The target is UPF0297 protein KGMB03357_05730.

Target sequence: MANLHETQYFGRLEKEPENEAKRILMAVSNALREKGYNPVNQIVGYILSGDPTYITSYQNARVLIRKLERDELLEELVKDYLDRNE

Starting minibinder sequence: SKKENKKELERFIKDVLKAVDEVEKEEDEEGIKEKGEEIMNELLEKYGESDDDEVDLARTIVAGIFLLGAEKGAKSLKKAKALLKKIQKAVKKQ

Modelled complex:
């Protein structure tokens, strides 16, 4: 049984094993959608330009998307997608 | 429909793989990057939004692989092509 003050890792891992990139992307996508944006267009715009202003500041989405480099974000998303669809 | 969404995703990936072949013809890294950005913008406009979150995720991944592959030149683009073909295969098996 994990220590309650140790980390949030145990709770997240126990409920649903998922990578940080997918968690970040889903949170960012939800924030963008709630602000009326097309999440795919905005996230691709960010990937294309490196310009974080494509990502709303709402719900700290801009801070979240910047936690990973663009290639790290994509690498983890690809692994997750293939693991779920192969 | 779910069948229609899958077919459009397959077509999108096929179009991106064709874009890899076109961009590979550019003479230098800057040409590869600029042509790649141009073609991807055209493709995203062509395909628009889907009503399926998983299709949207797949499009984001495919676009990102291509764009970052093109950004870093021909060697990186070749790696991107291999990965795009792997995703294409996974989509076809659905």
């Amino acid at each position: 049984m994990a220590n309650l003050h140790e980390t949030q890792y145990f709770g997240r891992l126990e409920k649903e094993p998922e990578n940080e990139a997918k968690r970040i992307l889903m949170a960012v996508s939800n924030a963008l959608r709630e602000k009326g944006y097309n999440p795919v267009n905005q996230i691709v715009g960010y990937i294309l330009s490196g310009d974080p202003t494509y990502i709303t500041s709402y719900q700290n989405a801009r801070v979240l998307i910047r936690k990973l480099e663009r290639d790290e974000l994509l690498e983890e998303l690809v692994k997750d997608y293939l693991d779920r669809n192969e | 429909s779910k069948k229609e969404n899958k077919k459009e995703l397959e077509r999108f990936i096929k179009d991106v793989l064709k874009a890899v072949d076109e961009v590979e013809k550019e003479e230098d890294e800057e040409g590869i990057k600029e042509k790649g950005e141009e073609i991807m913008n055209e493709l995203l406009e062509k395909y628009g939004e889907s009503d399926d979150d998983e299709v949207d995720l797949a499009r984001t991944i495919v676009a990102g692989i291509f764009l970052l592959g093109a950004e870093k030149g021909a060697k990186s683009l070749k790696k991107a092509k291999a990965l795009l073909k792997k995703i294409q295969k996974a989509v076809k098996k659905q």

All structures and binding changes here are computed rather than measured, and reflect how a structure prediction model rates each variant's interface.

## Candidate 1

What happens if the binder changes from E to M at position 37 and I to V at position 61?

Result: Predicted affinity falls sharply. In the starting design, the binder's E37, in helix 2, rests against target L48, and its I61, in helix 3, against target L77 and Y81. The mutant cannot be placed reliably on the target. The shorter valine may leave a hydrophobic gap, but either mutation could be responsible.

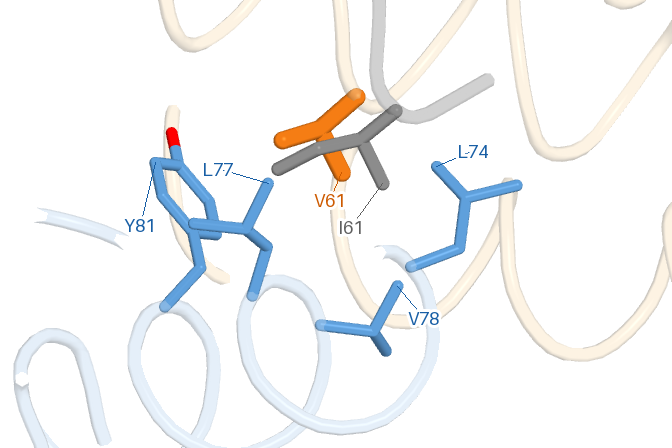
I to V at position 61 near target L74, L77, V78 and Y81, with the old side chain gray, the new one orange and target residues blue. Only one of the repeated predictions is pictured each time, with dashes for its possible hydrogen bonds; the discussion ignores those that don't recur across predictions.

## Candidate 2

How does the binder fare with L to Y at position 9, E to R at position 54 and L to R at position 57?

Result: It comes out far behind in the prediction, with no dependable bound structure. Originally, binder L9 grazes target Y81, and binder L57 meets target L25. Binder E54 touches the target's Y81, forms a salt bridge with its R84 and hydrogen-bonds to its N85. The arginines may both repel R84 and push charge into a hydrophobic contact.

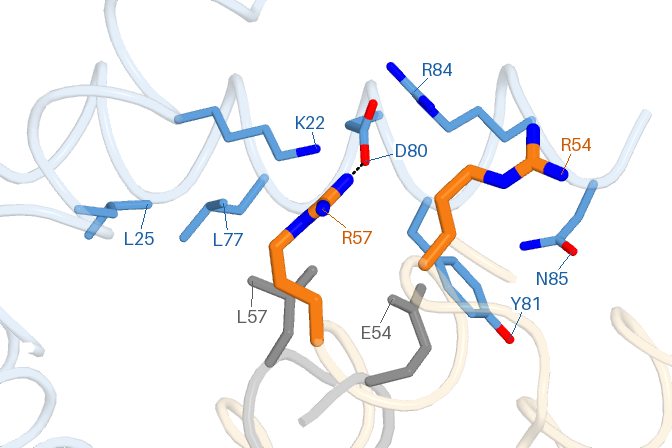
L to R at position 57 and E to R at position 54, with target K22, L25, L77, D80, Y81, R84 and N85.

## Candidate 3

What does A to L at position 58 do on its own?

Result: This mutation is predicted to be severely damaging. The binder's A58, in helix 3, sets its methyl group against target Y81, and with leucine no convincing complex emerges. The space beside that aromatic ring probably suits only a small side chain.

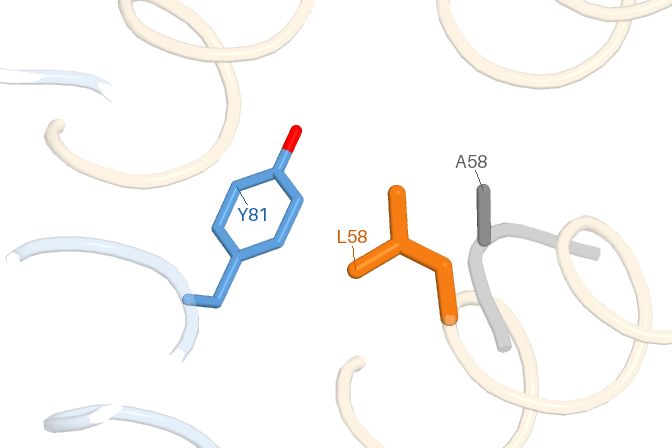
A to L at position 58 beside target Y81.

## Candidate 4

And L to F at position 83, in the binder's helix 4?

Result: Predicted binding is much weaker. Binder L83 lies against target V78, whereas the mutant has no trustworthy placement. Both side chains are hydrophobic, so the likely difficulty is the size and rigid shape of the ring.

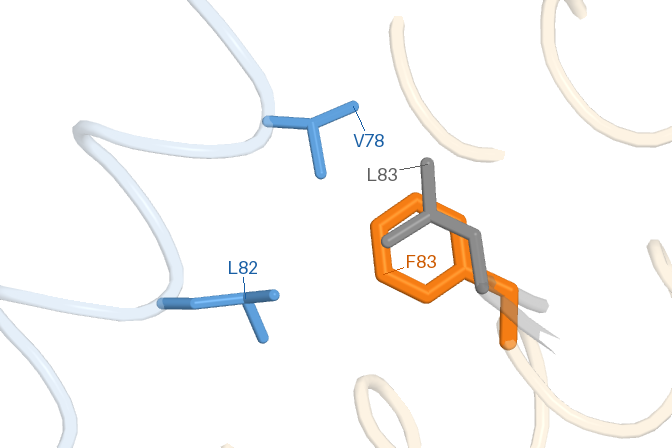
L to F at position 83 with target V78 and L82.

## Candidate 5

What if helix 3 takes E to R at position 54, I to T at position 61 and L to F at position 68?

Result: Predicted affinity falls steeply, leaving the starting sequence as the best design so far. Before mutation, binder E54 pairs with target R84, binder I61 covers target L77 and Y81, and binder L68 nestles among target I47, R70, D71 and L74. No reliable complex remains to inspect. Reversed charge, added polarity and extra bulk could each contribute.

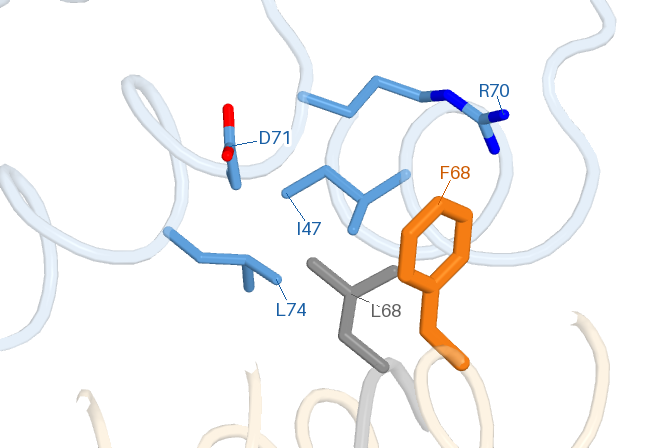
L to F at position 68 among target I47, R70, D71 and L74.

## Candidate 6

What follows from D to K at position 56, a charge reversal in helix 3?

Result: Predicted affinity rises, and this becomes the best design so far. The aspartate sits against target V40, while the lysine hydrogen-bonds to target N41. The binder also shifts: its D53 reaches target N38 and V40 and its T60 meets target V44, while its E37, L44 and E49 lose their contacts. The gain may come from the new bond, the shift, or the removal of a carboxylate from beside a hydrophobic residue.

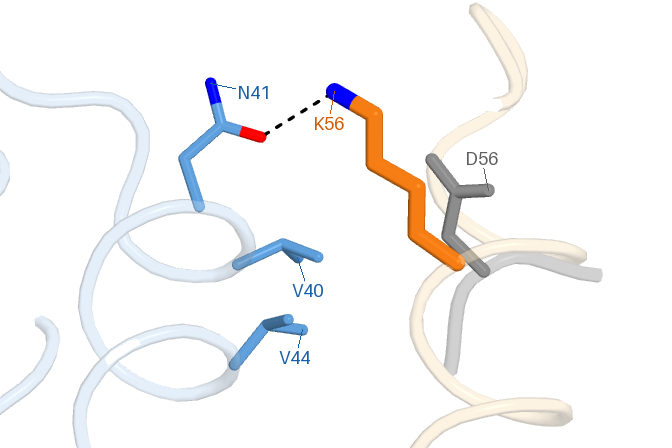
D to K at position 56 with target V40, N41 and V44, the old binder overlaid on the new pose.

## Candidate 7

With K56 in the binder, what comes of L to F at position 9, E to Q at position 54 and Q to M at position 94?

Result: The candidate finishes far behind in the prediction. Binder F9 makes fuller contact with target Y81 than leucine does, but the neutral Q54 gives up the salt bridge to target R84. At the binder's end, M94 still touches target N85 but loses glutamine's hydrogen bonds to target Y81 and N85. These polar losses plausibly outweigh the added packing.

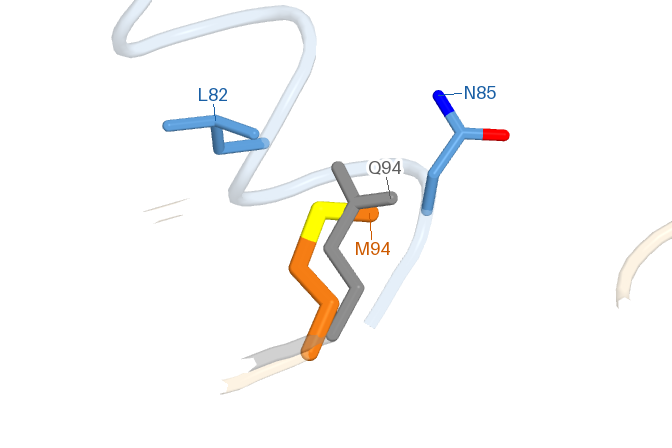
Q to M at position 94 with target L82 and N85, the old binder overlaid on the new pose.

## Candidate 8

How do G to A at position 64 and I to V at position 65, neighbors in helix 3, play out?

Result: Predicted binding is stronger, and both mutations carry forward. Binder G64 only brushes target L74, whereas alanine reaches target V44 and L48. Binder V65 settles against target L74, replacing isoleucine's glancing contacts with L74 and V78. The binder's L57 and L67 gain packing, although its D53 and E54 lose polar contacts. A closer hydrophobic fit seems likely, and alanine may also steady the helix.

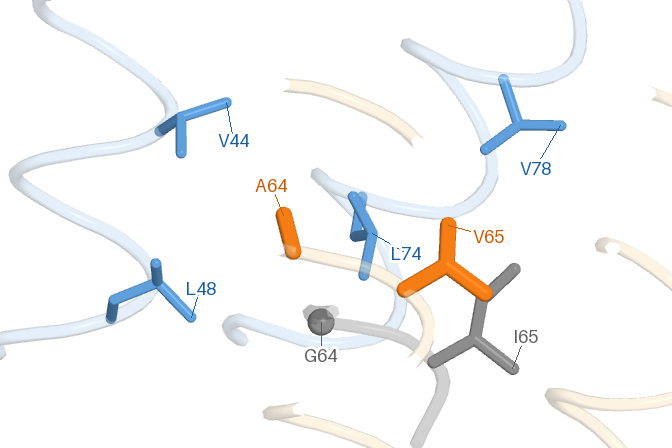
G to A at position 64 and I to V at position 65, with target V44, L48, L74 and V78.

## Candidate 9

What is the effect of M to S at position 40 together with A to L at position 58?

Result: The pair is predicted to be highly damaging. Binder position 40, in helix 2, has no lasting target contact with either side chain. L58 touches target Y81 as alanine does, but the binder shifts, and its L57 and I61 lose their hold on that ring. This fits the crowding inferred from candidate 3, though losing methionine could also disturb the binder's fold.

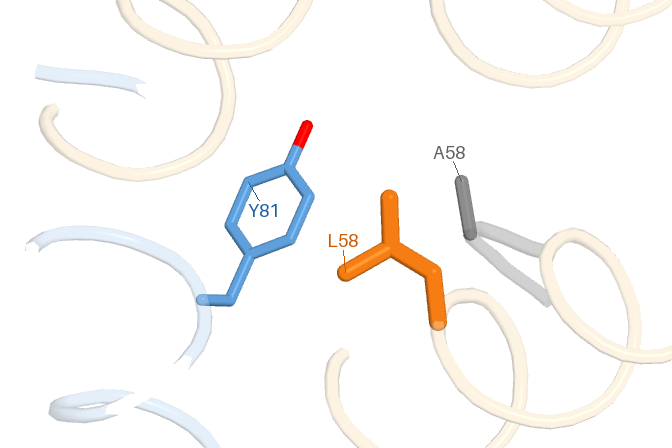
A to L at position 58 next to target Y81.

## Candidate 10

Where do A to G at position 64 and Q to S at position 94 leave the binder?

Result: Predicted affinity falls. Glycine gives up alanine's contacts with target V44 and L48 and merely skims target L74. Serine touches target N85 without glutamine's hydrogen bond. The binder shifts, and the packing its L57 and L67 gained in candidate 8 disappears. This suggests a role for A64, although neither candidate tests it alone.

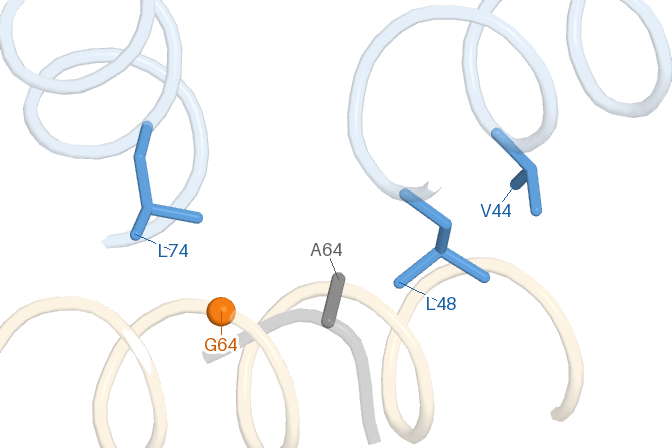
A to G at position 64 with target V44, L48 and L74.

## Candidate 11

What about T to G at position 60, L to I at position 68 and K to R at position 86?

Result: This candidate comes out far ahead in the prediction and becomes the best design so far. Binder R86, in helix 4, keeps lysine's contact with target L82 and adds a salt bridge to target E86. Binder G60 only grazes target V44 and L48, where threonine presses on V44, and binder I68 keeps target R70 and L74 but leaves D71.

Elsewhere, the binder's D53 and E54 regain polar bonds to target N38, R84 and N85, while its L57 and A64 lose some packing. A richer polar network may explain the gain, but no single mutation can be credited.

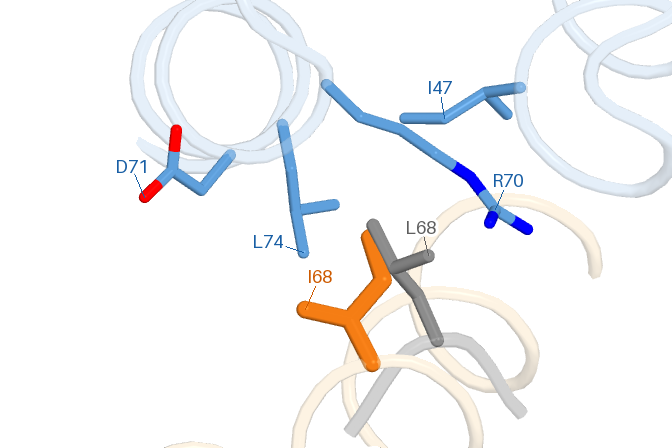
L to I at position 68 with target I47, R70, D71 and L74.

## Candidate 12

How does this design respond to D to F at position 53 and I to V at position 87?

Result: Predicted binding is far weaker, and the binder's placement becomes uncertain. Binder D53 hydrogen-bonds to target N38 and touches target V40, and a phenylalanine side chain cannot supply that bond. Binder I87 has only light contact with target Y81 and L82, though shortening it might loosen the binder's own packing.

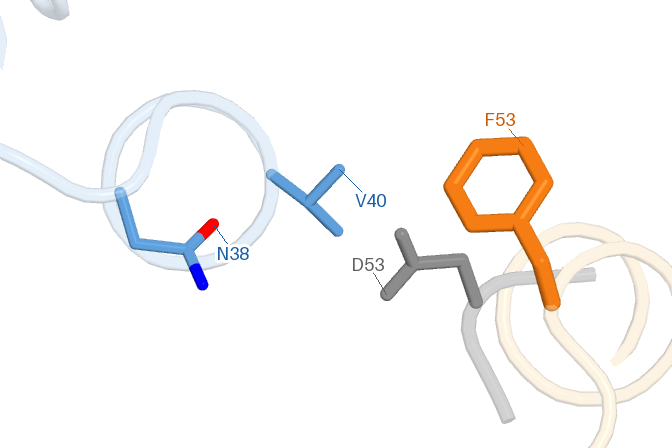
D to F at position 53 beside target N38 and V40.

## Candidate 13

Suppose helix 3 takes D to N at position 53, K to I at position 56 and A to S at position 58: what then?

Result: The mutations are predicted to be tolerated, with no clear gain, and are not kept. Binder N53 preserves the contacts with target N38 and V40, and the small S58 still fits against target Y81. Binder I56 trades the hydrogen bond to target N41 for hydrophobic contact with target V40 and V44. That packing may offset losses elsewhere, including binder E54's bonds to target R84 and N85.

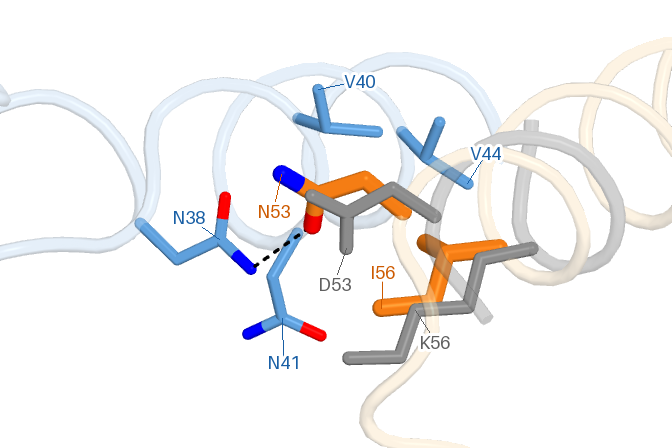
K to I at position 56 and D to N at position 53, with target N38, V40, N41 and V44.

## Candidate 14

What does Q to N at position 94 do at the binder's tip?

Result: Predicted affinity holds about level, and glutamine stays. Glutamine hydrogen-bonds to target Y81 and N85, while the shorter asparagine concentrates on N85, including its backbone. Binder E54 loses its own bond to that residue. Either amide appears able to serve here.

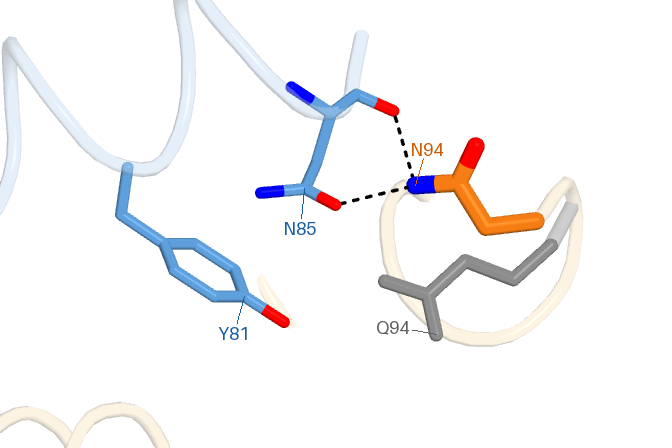
Q to N at position 94 with target Y81 and N85.

## Candidate 15

What happens with K to E at position 3 and R to I at position 59?

Result: The prediction is essentially a tie, so the best design so far stands. These binder positions, in helices 1 and 3, make no persistent contact with the target before or after, which probably explains why the changes in charge matter so little.

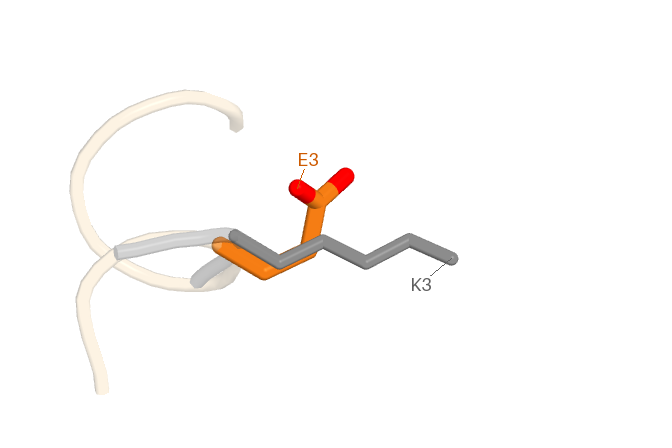
K to E at position 3, with no target residue near enough to be drawn.

## Candidate 16

How do L to Y at position 9, R to L at position 86 and A to T at position 90 fare together?

Result: Predicted affinity falls a long way, and no credible complex emerges. Beforehand, binder L9 brushes target Y81, binder R86 engages target L82 and E86, and binder A90 sits against target N85. Leucine cannot keep the salt bridge to E86, and threonine may crowd N85, but the three effects cannot be separated.

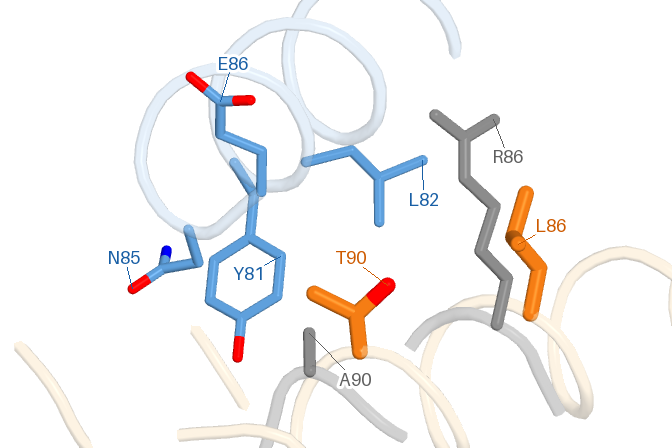
A to T at position 90 and R to L at position 86, with target Y81, L82, N85 and E86.

## What the target wants from a binder

The best design overall is candidate 11, with much stronger predicted binding than the start. It differs from the starting binder in carrying K56, G60, A64, V65, I68 and R86.

Final sequence: SKKENKKELERFIKDVLKAVDEVEKEEDEEGIKEKGEEIMNELLEKYGESDDDEVKLARGIVAAVFLIGAEKGAKSLKKAKALLKRIQKAVKKQ

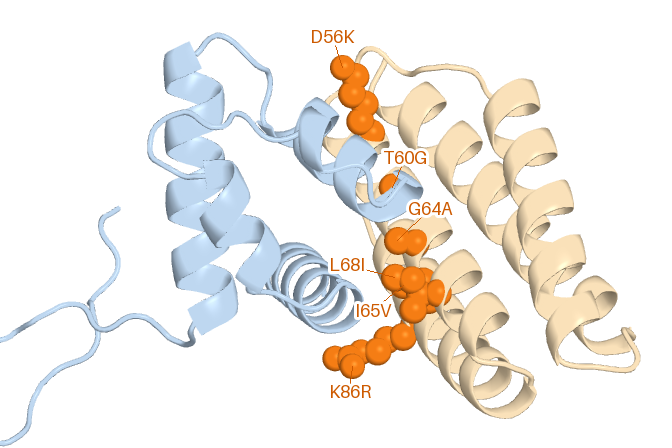
The whole final complex, with the target pale blue, the binder pale orange and side chains that differ from the start as orange spheres.

The predictions favor a hydrophobic center of small and aliphatic side chains on binder helices 3 and 4. The binder's I61 covers target L77, V78 and Y81, and its L83 meets target V78. Its A63, A64, V65 and I68 together cover target I47, L48 and L74. Binder position 58 does best when small, as alanine or possibly serine, against target Y81.

Around that center, the predictions favor complementary charges: binder E54, E71, K72 and R86 pair with target R84, R70, D71 and E86, respectively. They also favor hydrogen-bonding side chains at binder positions 53 and 94, facing target N38 and N85. At binder position 56, lysine is preferred to aspartate, and isoleucine is tolerated in combination.

The clearest things to avoid are leucine at binder position 58 and phenylalanine at 83, each predicted to be very damaging alone. Combined mutations also argue, less directly, against arginine at 54, a smaller residue at 61, an aromatic ring at 9, 53 or 68, and loss of the positive charge at 86.